Q: The target is a bacterial class I SAM-dependent methyltransferase.

Target sequence: MDKKRTCSQRLKAVVEALPLKPGIRVLEIGCGPGAAAREIVKHIGKGYVLAIDRSEKAIAQAVKNSEEEIRSGRLSFRKAAVEDFLLEPDEQPFDIAFAVRVGALDGRHPGKGEQALPKIAGALTENGKLYIDGGNPLREIPITGYR

Starting minibinder: MLALLEAVKRNFGLDERVIEEMYRKLIENYGPPLEEYFRLAMAGDEEGLREFAARYPRRSGVFSILYDLVARAGRGDREAYEVLVLIVS

Computed backbone of the complex, before any changes:
């Protein structure tokens, strides 16, 4: 009956803490079935979210759940591991990056974090920032050393 | 695109109505640009795909996902078929 997944209160709080504004370009890393991406879209007007995940099944579910947002041009998905991520030719960089429960970035997998951070920095504008779920409710991960 | 969906039908023993519904949903959701993407990708037209991505920078990622799944399922890849069903069901 309902086509969209309800966003959890915790996830809503995290998204509301992001420095979103109309027109912003957001890269979401580890998007899963797309719940955070869809919530972000509600706050950006004619902005854009690109959401990536390494899991083909997660991306398929995200596409299925987000047909309206995709048709409107405010949301797109790409199957990708963050450590391999590159902007497409002529793709504009993103103003912020956001990751929820991504082990490569939260200390659980330090070697993967070392590979991921340069790729994320390369996808962001010069002043772009990386945020992760840190329980309060966001945490910024410094990326200046990777630019 | 229909030619690849017919191959999916043959490989997985599907009723023609199932493939017709998959086709309808894909076209309803993504329209003629998806058909153009499939045509270019099936032809191996890399220059055309680059031009397509320039015209549709926000849609080409999803279209490449869809093409990859349908093409793999059309070659008998069961994992791709199961994922394709998730998207179109």
């Amino acid at each position: 009956m309902d086509k969209k997944r309800t966003c959890s209160q915790r996830l809503k709080a995290v998204v509301e803490a992001l420095p979103l504004k109309p027109g912003i370009r957001v890269l979401e890393i580890g998007c899963g079935p797309g719940a955070a991406a869809r919530e972000i879209v509600k706050h950006i007007g004619k902005g854009y979210v690109l959401a990536i995940d390494r899991s083909e099944k997660a991306i398929a579910q995200a596409v299925k759940n987000s047909e309206e947002e995709i048709r409107s041009g405010r949301l797109s998905f790409r199957k990708a591991a963050v450590e391999d991520f590159l902007l497409e030719p002529d793709e504009q960089p993103f103003d912020i990056a956001f990751a929820v429960r991504v082990g490569a970035l939260d200390g659980r997998h330090p070697g993967k974090g070392e590979q991921a951070l340069p790729k994320i920095a390369g996808a962001l504008t010069e002043n772009g920032k990386l945020y992760i779920d840190g329980g309060n409710p966001l945490r910024e991960i410094p990326i200046t050393g990777y630019r | 695109m229909l030619a690849l969906l017919e191959a999916v039908k043959r490989n997985f023993g599907l009723d023609e109505r199932v493939i017709e519904e998959m086709y309808r949903k894909l076209i309803e959701n993504y329209g003629p640009p998806l058909e153009e993407y499939f045509r270019l990708a099936m032809a191996g037209d890399e220059e055309g795909l680059r031009e397509f991505a320039a015209r549709y920078p926000r849609r080409s990622g999803v279209f490449s996902i869809l093409y990859d799944l349908v093409a793999r399922a059309g070659r008998g890849d069961r994992e791709a078929y199961e994922v394709l069903v998730l998207i179109v069901s």

A: Every structure and binding outcome here is predicted by computation rather than measured.

Q: Suppose Arg58→His/Ile65→Val goes into the binder. What happens to its binding?

A: It probably weakens greatly. In the parent, meaning the best design so far, loop residue Arg58 rests against target Tyr48 and hydrogen-bonds with Gly73 and Ser76. Binder Ile65, in helix 5, meets target Ile59, Phe77 and Arg78. The shorter replacements may lose these contacts, but no reliable bound structure emerges.

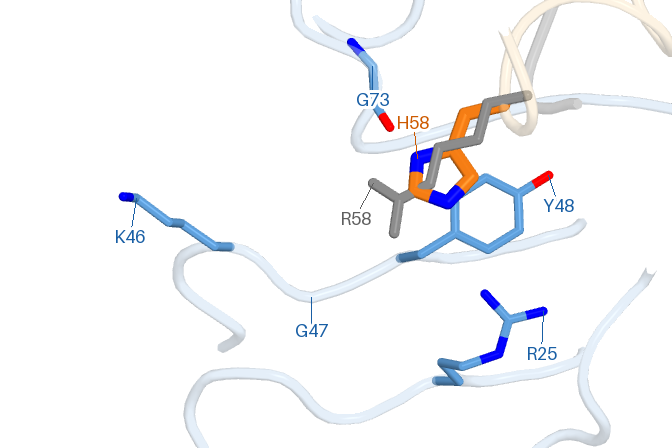
Arg58→His, with the old side chain gray, the new one orange, and target residues including Arg25, Tyr48 and Gly73 blue. Dashes in these pictures mark polar contacts in a single prediction; only those that persist from model to model count as bonds in the text.

Q: What does Asn29→Tyr/Arg58→Val do to the interaction?

A: It is predicted to loosen it severely. Binder Asn29, in helix 2, hydrogen-bonds to target Glu67 and Arg71. Tyrosine lacks its compact amide, and valine lacks Arg58's reach. The variant cannot be placed with confidence, and either swap could be responsible.

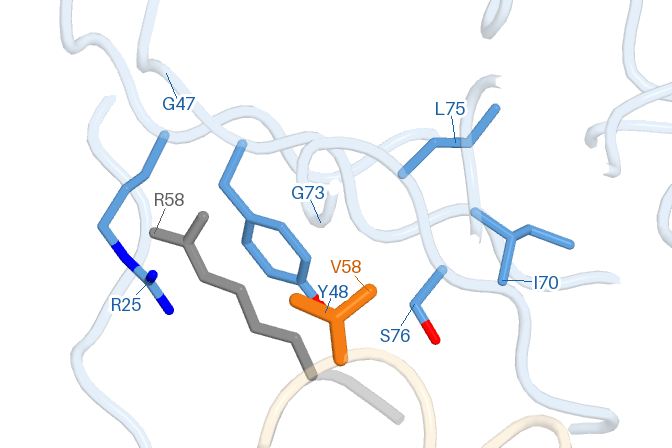
Arg58→Val beside target Tyr48, Gly73 and Ser76.

Q: Would you expect Ile65→Val/Ser89→Glu to destabilise the complex?

A: Yes, likely by a lot. Valine trims the side chain facing target Ile59 and Phe77. The binder's terminal Ser89 bonds to target Lys64 through its backbone, which glutamate could also do, so lost packing is a plausible cause. The new contacts are uncertain, though.

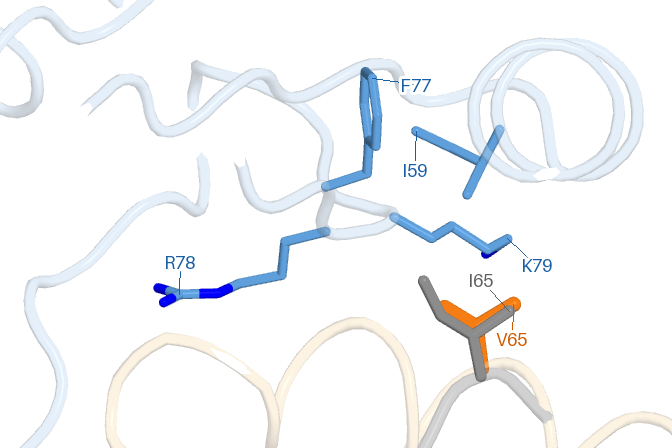
Ile65→Val near target Ile59, Phe77 and Arg78.

Q: Compare Val62→Trp/Leu69→Tyr with the parent: which is predicted to bind more tightly?

A: The parent, by far. On its helix 5, Val62 touches target Ile70 and Leu69 lies against target Glu56. Large aromatic rings may crowd this face, and the variant finds no convincing fit.

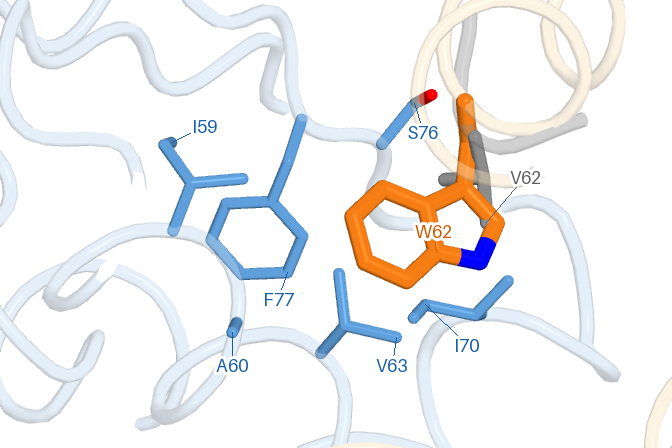
Val62→Trp, overlaid on the parent's pose, near target Val63, Ile70 and Phe77.

Q: If the binder takes Tyr30→Ser/Val62→Thr, how does binding change?

A: It probably drops sharply. Binder Tyr30, in helix 2, only grazes target Val63, Glu67 and Ile70. Serine removes its ring, while threonine brings a hydroxyl to Val62's nonpolar contact. Together they may cover that patch poorly, although the variant's position is unresolved.

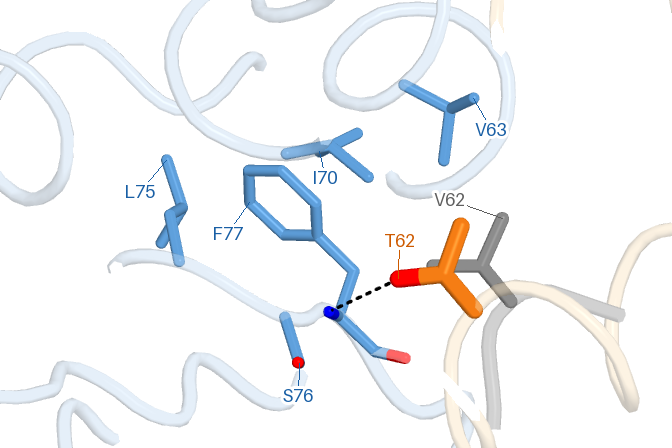
Val62→Thr facing target Val63, Ile70 and Phe77.

Q: Say what Ile65→Leu/Arg72→Trp does to the interaction.

A: It loosens it greatly in the prediction. Binder Arg72, in helix 5, forms a salt bridge with target Glu56 that neutral tryptophan cannot make. Leucine keeps Ile65's hydrophobic character but branches differently. There is no dependable model of this complex, and the effects cannot be separated.

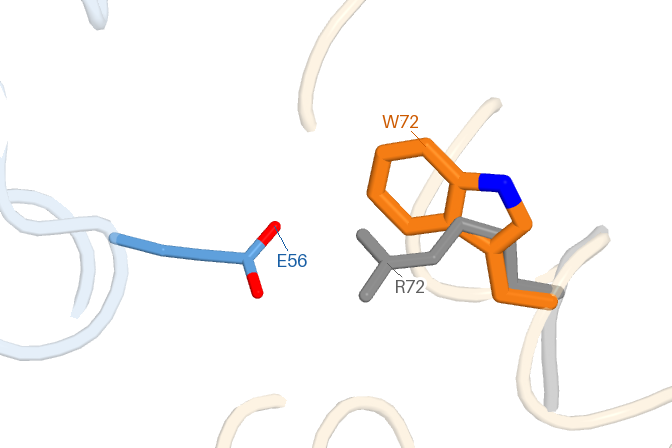
Arg72→Trp, superimposed on the parent's pose, opposite target Glu56.

Q: Is Val62→Thr/Ile65→Tyr likely to destabilise the complex?

A: Yes, a large loss is expected. The parent's Val62 and Ile65 present plain hydrocarbon to target Ile70, Ile59 and Phe77. Added hydroxyls and a bulky ring may suit that surface badly, but no clear binding arrangement is predicted.

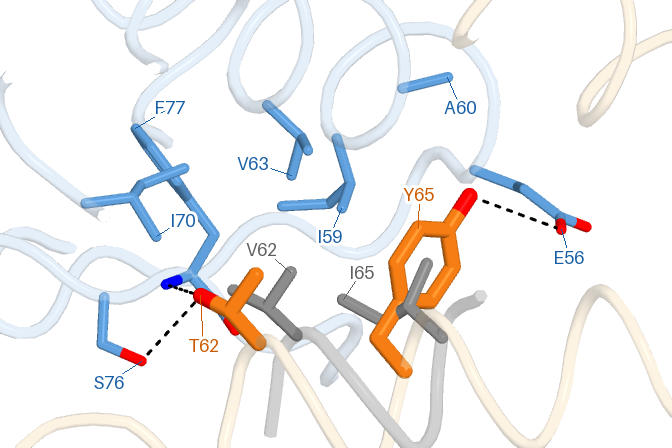
Val62→Thr/Ile65→Tyr against target Ile59, Val63, Ile70 and Phe77.

Q: Between Lys25→Asp and the parent, which has the tighter predicted binding?

A: The parent, by a wide margin. Its Lys25, in helix 2, sits near the likewise positive target Lys64, so an acid looks attractive on charge alone. Yet the variant has no trustworthy placement. The contacts do not explain this result.

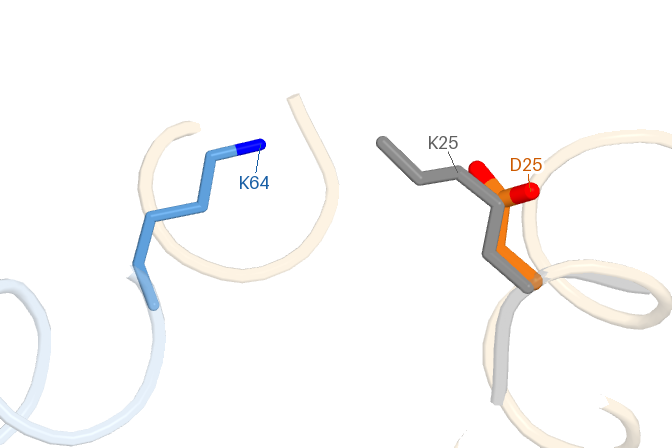
Lys25→Asp, laid over the parent's pose, near target Lys64.

Q: Suppose Asp68→Lys is introduced. What happens to binding?

A: Probably little change at all, so the parent stays. Binder Asp68, in helix 5, lies near another acid, target Glu56. Lysine removes that pairing but makes no lasting target contact, which suggests that charge here matters little.

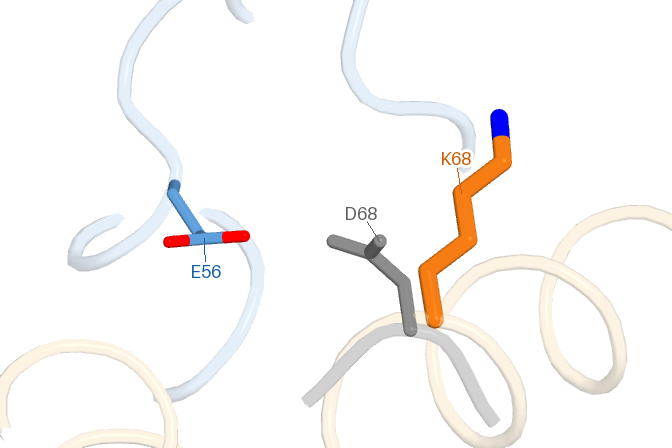
Asp68→Lys near target Glu56.

Q: How does Asn29→Leu/Gly61→Lys affect the interaction?

A: It is expected to loosen it drastically. Leucine cannot supply Asn29's hydrogen bonds to target Glu67 and Arg71. Binder Gly61, in helix 5, just brushes target Phe77, and lysine there might be repelled by target Arg78. That remains an inference, as the variant's placement is uncertain.

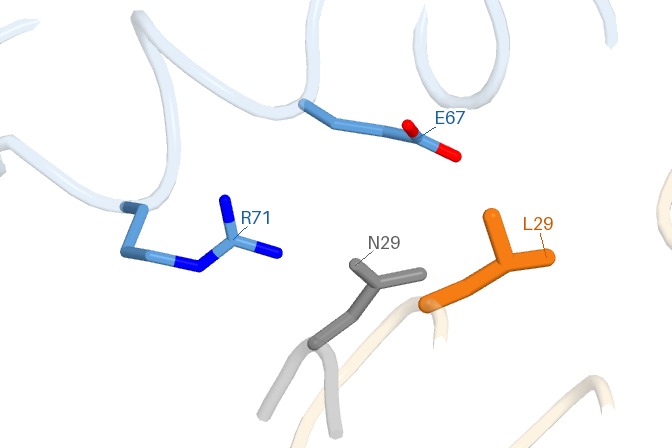
Asn29→Leu beside target Glu67 and Arg71.

Q: Would you expect Asn29→Arg alone to destabilise the complex?

A: Yes, probably severely. Asparagine's neutral amide can both donate and accept hydrogen bonds, suiting the oppositely charged target Glu67 and Arg71. Arginine is longer and might repel the latter. No credible bound arrangement appears.

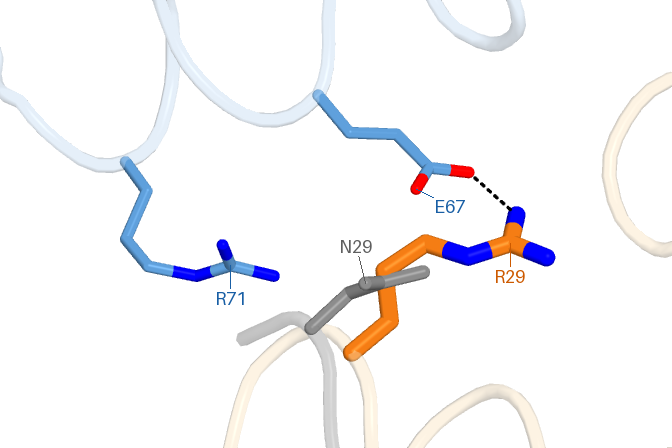
Asn29→Arg facing target Glu67 and Arg71.

Q: Compare Asn29→Trp with the parent: which is modelled as the tighter binder?

A: The parent, though the gap is smaller than in the previous round. Binder Trp29 still leans on target Glu67, but the hydrogen bonds to Glu67 and Arg71 vanish. Elsewhere, binder Arg58 settles against target Gly73, and target Lys64 gains a hydrogen bond from binder Ser89 and is no longer close to binder Lys25. These shifts apparently fail to make up for the amide.

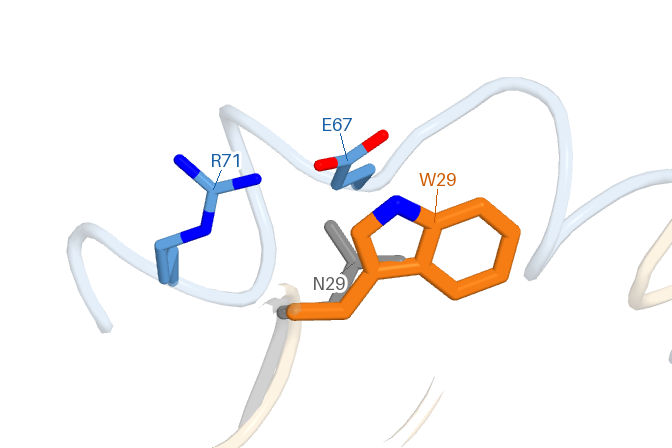
Asn29→Trp next to target Glu67 and Arg71.

Q: What would Gly61→Ser/Ile65→Phe do to binding?

A: It would probably weaken it. Binder Ser61 gains packing and a hydrogen bond with target Arg78. Phe65 keeps target Ile59 but trades Phe77 and Arg78 for Glu56, Ala60 and Lys79, and binder Asn29 loses its bond to target Arg71. Those losses may outweigh the gains, which include binder Tyr30 meeting target Val63.

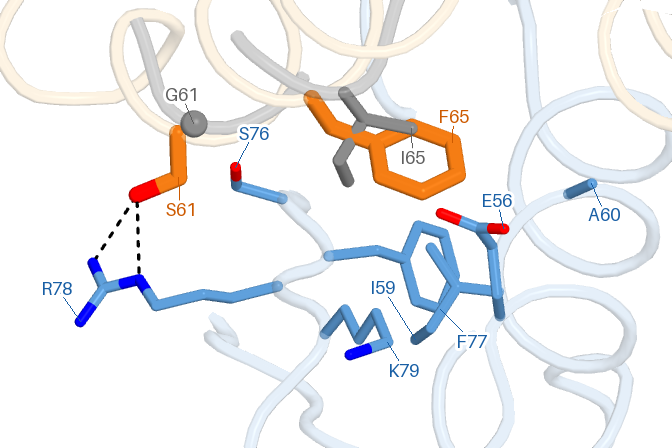
Gly61→Ser/Ile65→Phe among target Glu56, Ile59, Phe77 and Arg78.

Q: Say what Ser60→Val/Gly61→Asp does to the interaction.

A: It is predicted to tighten it greatly, and this variant becomes the parent. Where glycine hardly reached the target, Asp61 lies against target Arg78 and forms a salt bridge with it, despite nearby target Glu91. Binder position 60, also in helix 5, has no stable contact before or after. Binder Arg58 loses its backbone bond to target Ser76, and binder Val83 eases off target Glu56. The salt bridge is a plausible cause, but neither swap appears alone.

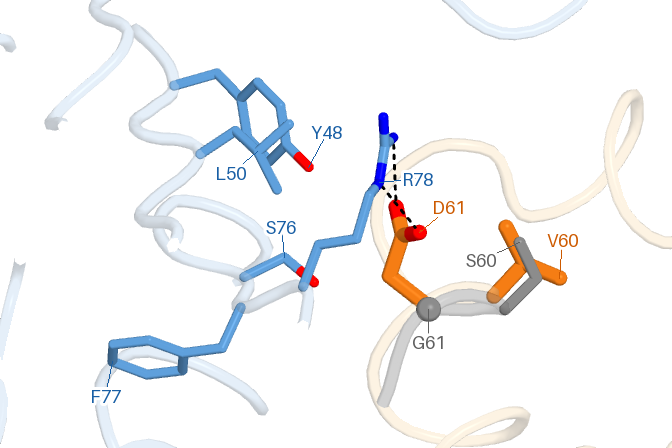
Ser60→Val/Gly61→Asp near target Ser76, Phe77 and Arg78.

Q: Would you expect Ala54→Arg/Val83→Ile to destabilise this new parent's complex?

A: No, the complex is likely stabilised, and both swaps carry forward. In binder helix 4, Ala54 makes no steady contact, whereas Arg54 reaches target Asp90 for a salt bridge. In helix 6, Val83 only skims target Glu56 and Ala60, while the larger Ile83 rests on Glu56 and Lys57. Either or both may help.

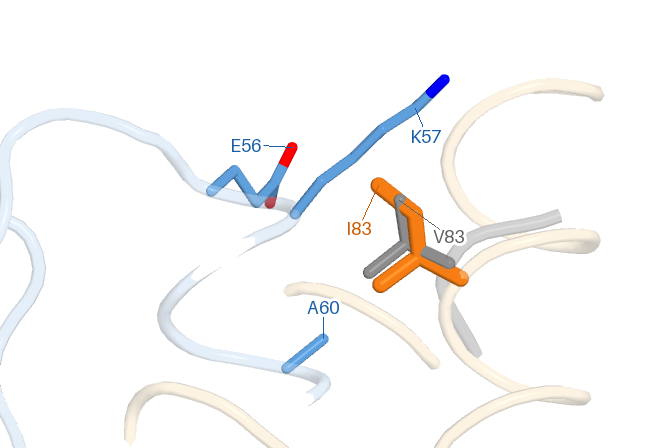
Val83→Ile beside target Glu56, Lys57 and Ala60.

Q: Set Asn29→Glu/Arg72→His against that updated parent: which is expected to bind more tightly?

A: The parent, by a long way. Glutamate would put a negative charge by target Glu67, where Asn29 hydrogen-bonds. Histidine, shorter and mostly neutral, is unlikely to preserve Arg72's salt bridge to target Glu56. The prediction settles on no firm arrangement that could confirm either idea.

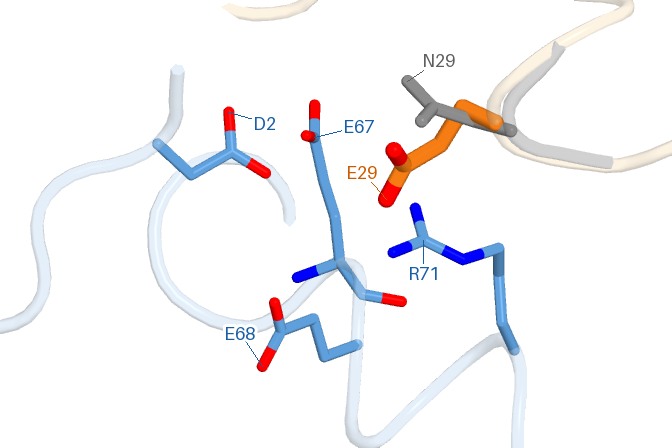
Asn29→Glu, overlaid on the parent's pose, near target Glu67, Glu68 and Arg71.

Q: Suppose Arg59→His is introduced. What happens to binding?

A: It likely improves, and the swap is kept. Binder loop residue Arg59 makes only glancing contact with target Arg71, while His59 hydrogen-bonds to the backbone of target Ile70 and Arg71. A compact, mostly uncharged ring seems to suit the end of that target helix.

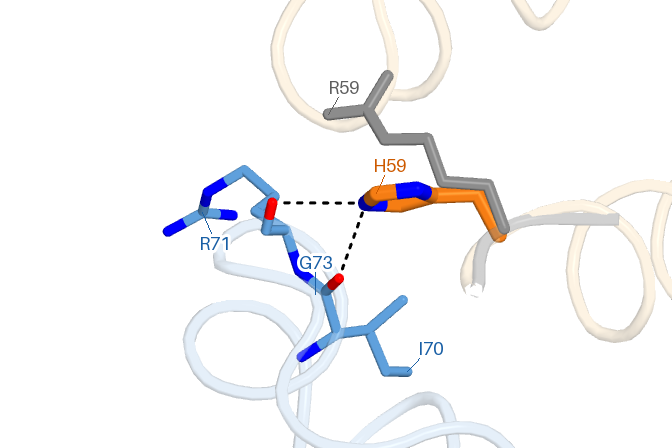
Arg59→His by target Ile70, Arg71 and Gly73.

Q: Which design ranks best overall?

A: The one carrying Ala54→Arg/Arg59→His/Ser60→Val/Gly61→Asp/Val83→Ile. Its predicted binding is far better than the starting design's, and its interface is modelled with confidence.

Final sequence: MLALLEAVKRNFGLDERVIEEMYRKLIENYGPPLEEYFRLAMAGDEEGLREFARRYPRHVDVFSILYDLVARAGRGDREAYEILVLIVS

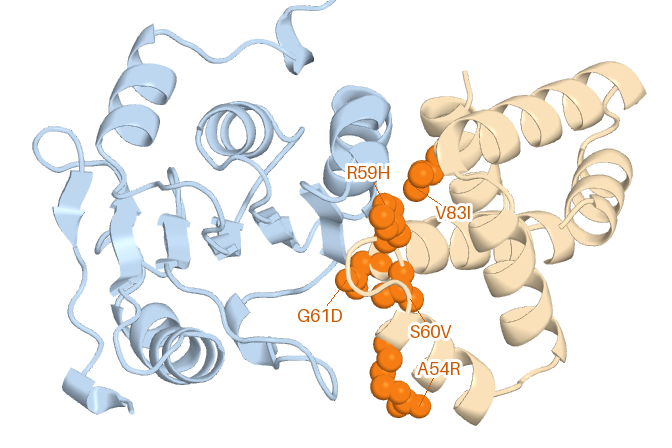
The whole final complex, with the target pale blue, the binder pale orange and the side chains that differ from the start as orange spheres.

Q: What does this target want from a binder?

A: The predictions favor a nonpolar centre of modest side chains: binder Val62 against target Val63 and Ile70, and binder Ile65 against target Ile59 and Phe77. Binder Ile83, Leu86 and Ile87 extend the packing along target Glu56, Ala60 and Gln61, while binder Tyr30 covers target Ile70 and Arg71.

Around that centre they favor complementary charges, with binder Asp61, Arg54 and Arg72 paired to target Arg78, Asp90 and Glu56, respectively. They also favor well-placed hydrogen bonds: a small neutral amide at binder position 29 for target Glu67 and Arg71, and binder Arg58 and His59 reaching the target's backbone.

They disfavor replacing binder Asn29 or turning Lys25 into aspartate. Every variant altering binder Arg58, Val62, Ile65 or Arg72 also ranks lower, though each carries a second swap, so those warnings are less certain. Reversing a charge just because a like charge lies nearby brings no predicted gain at binder position 25 or 68. The favored variants add contacts where the binder had little or none, and keep the central packing intact.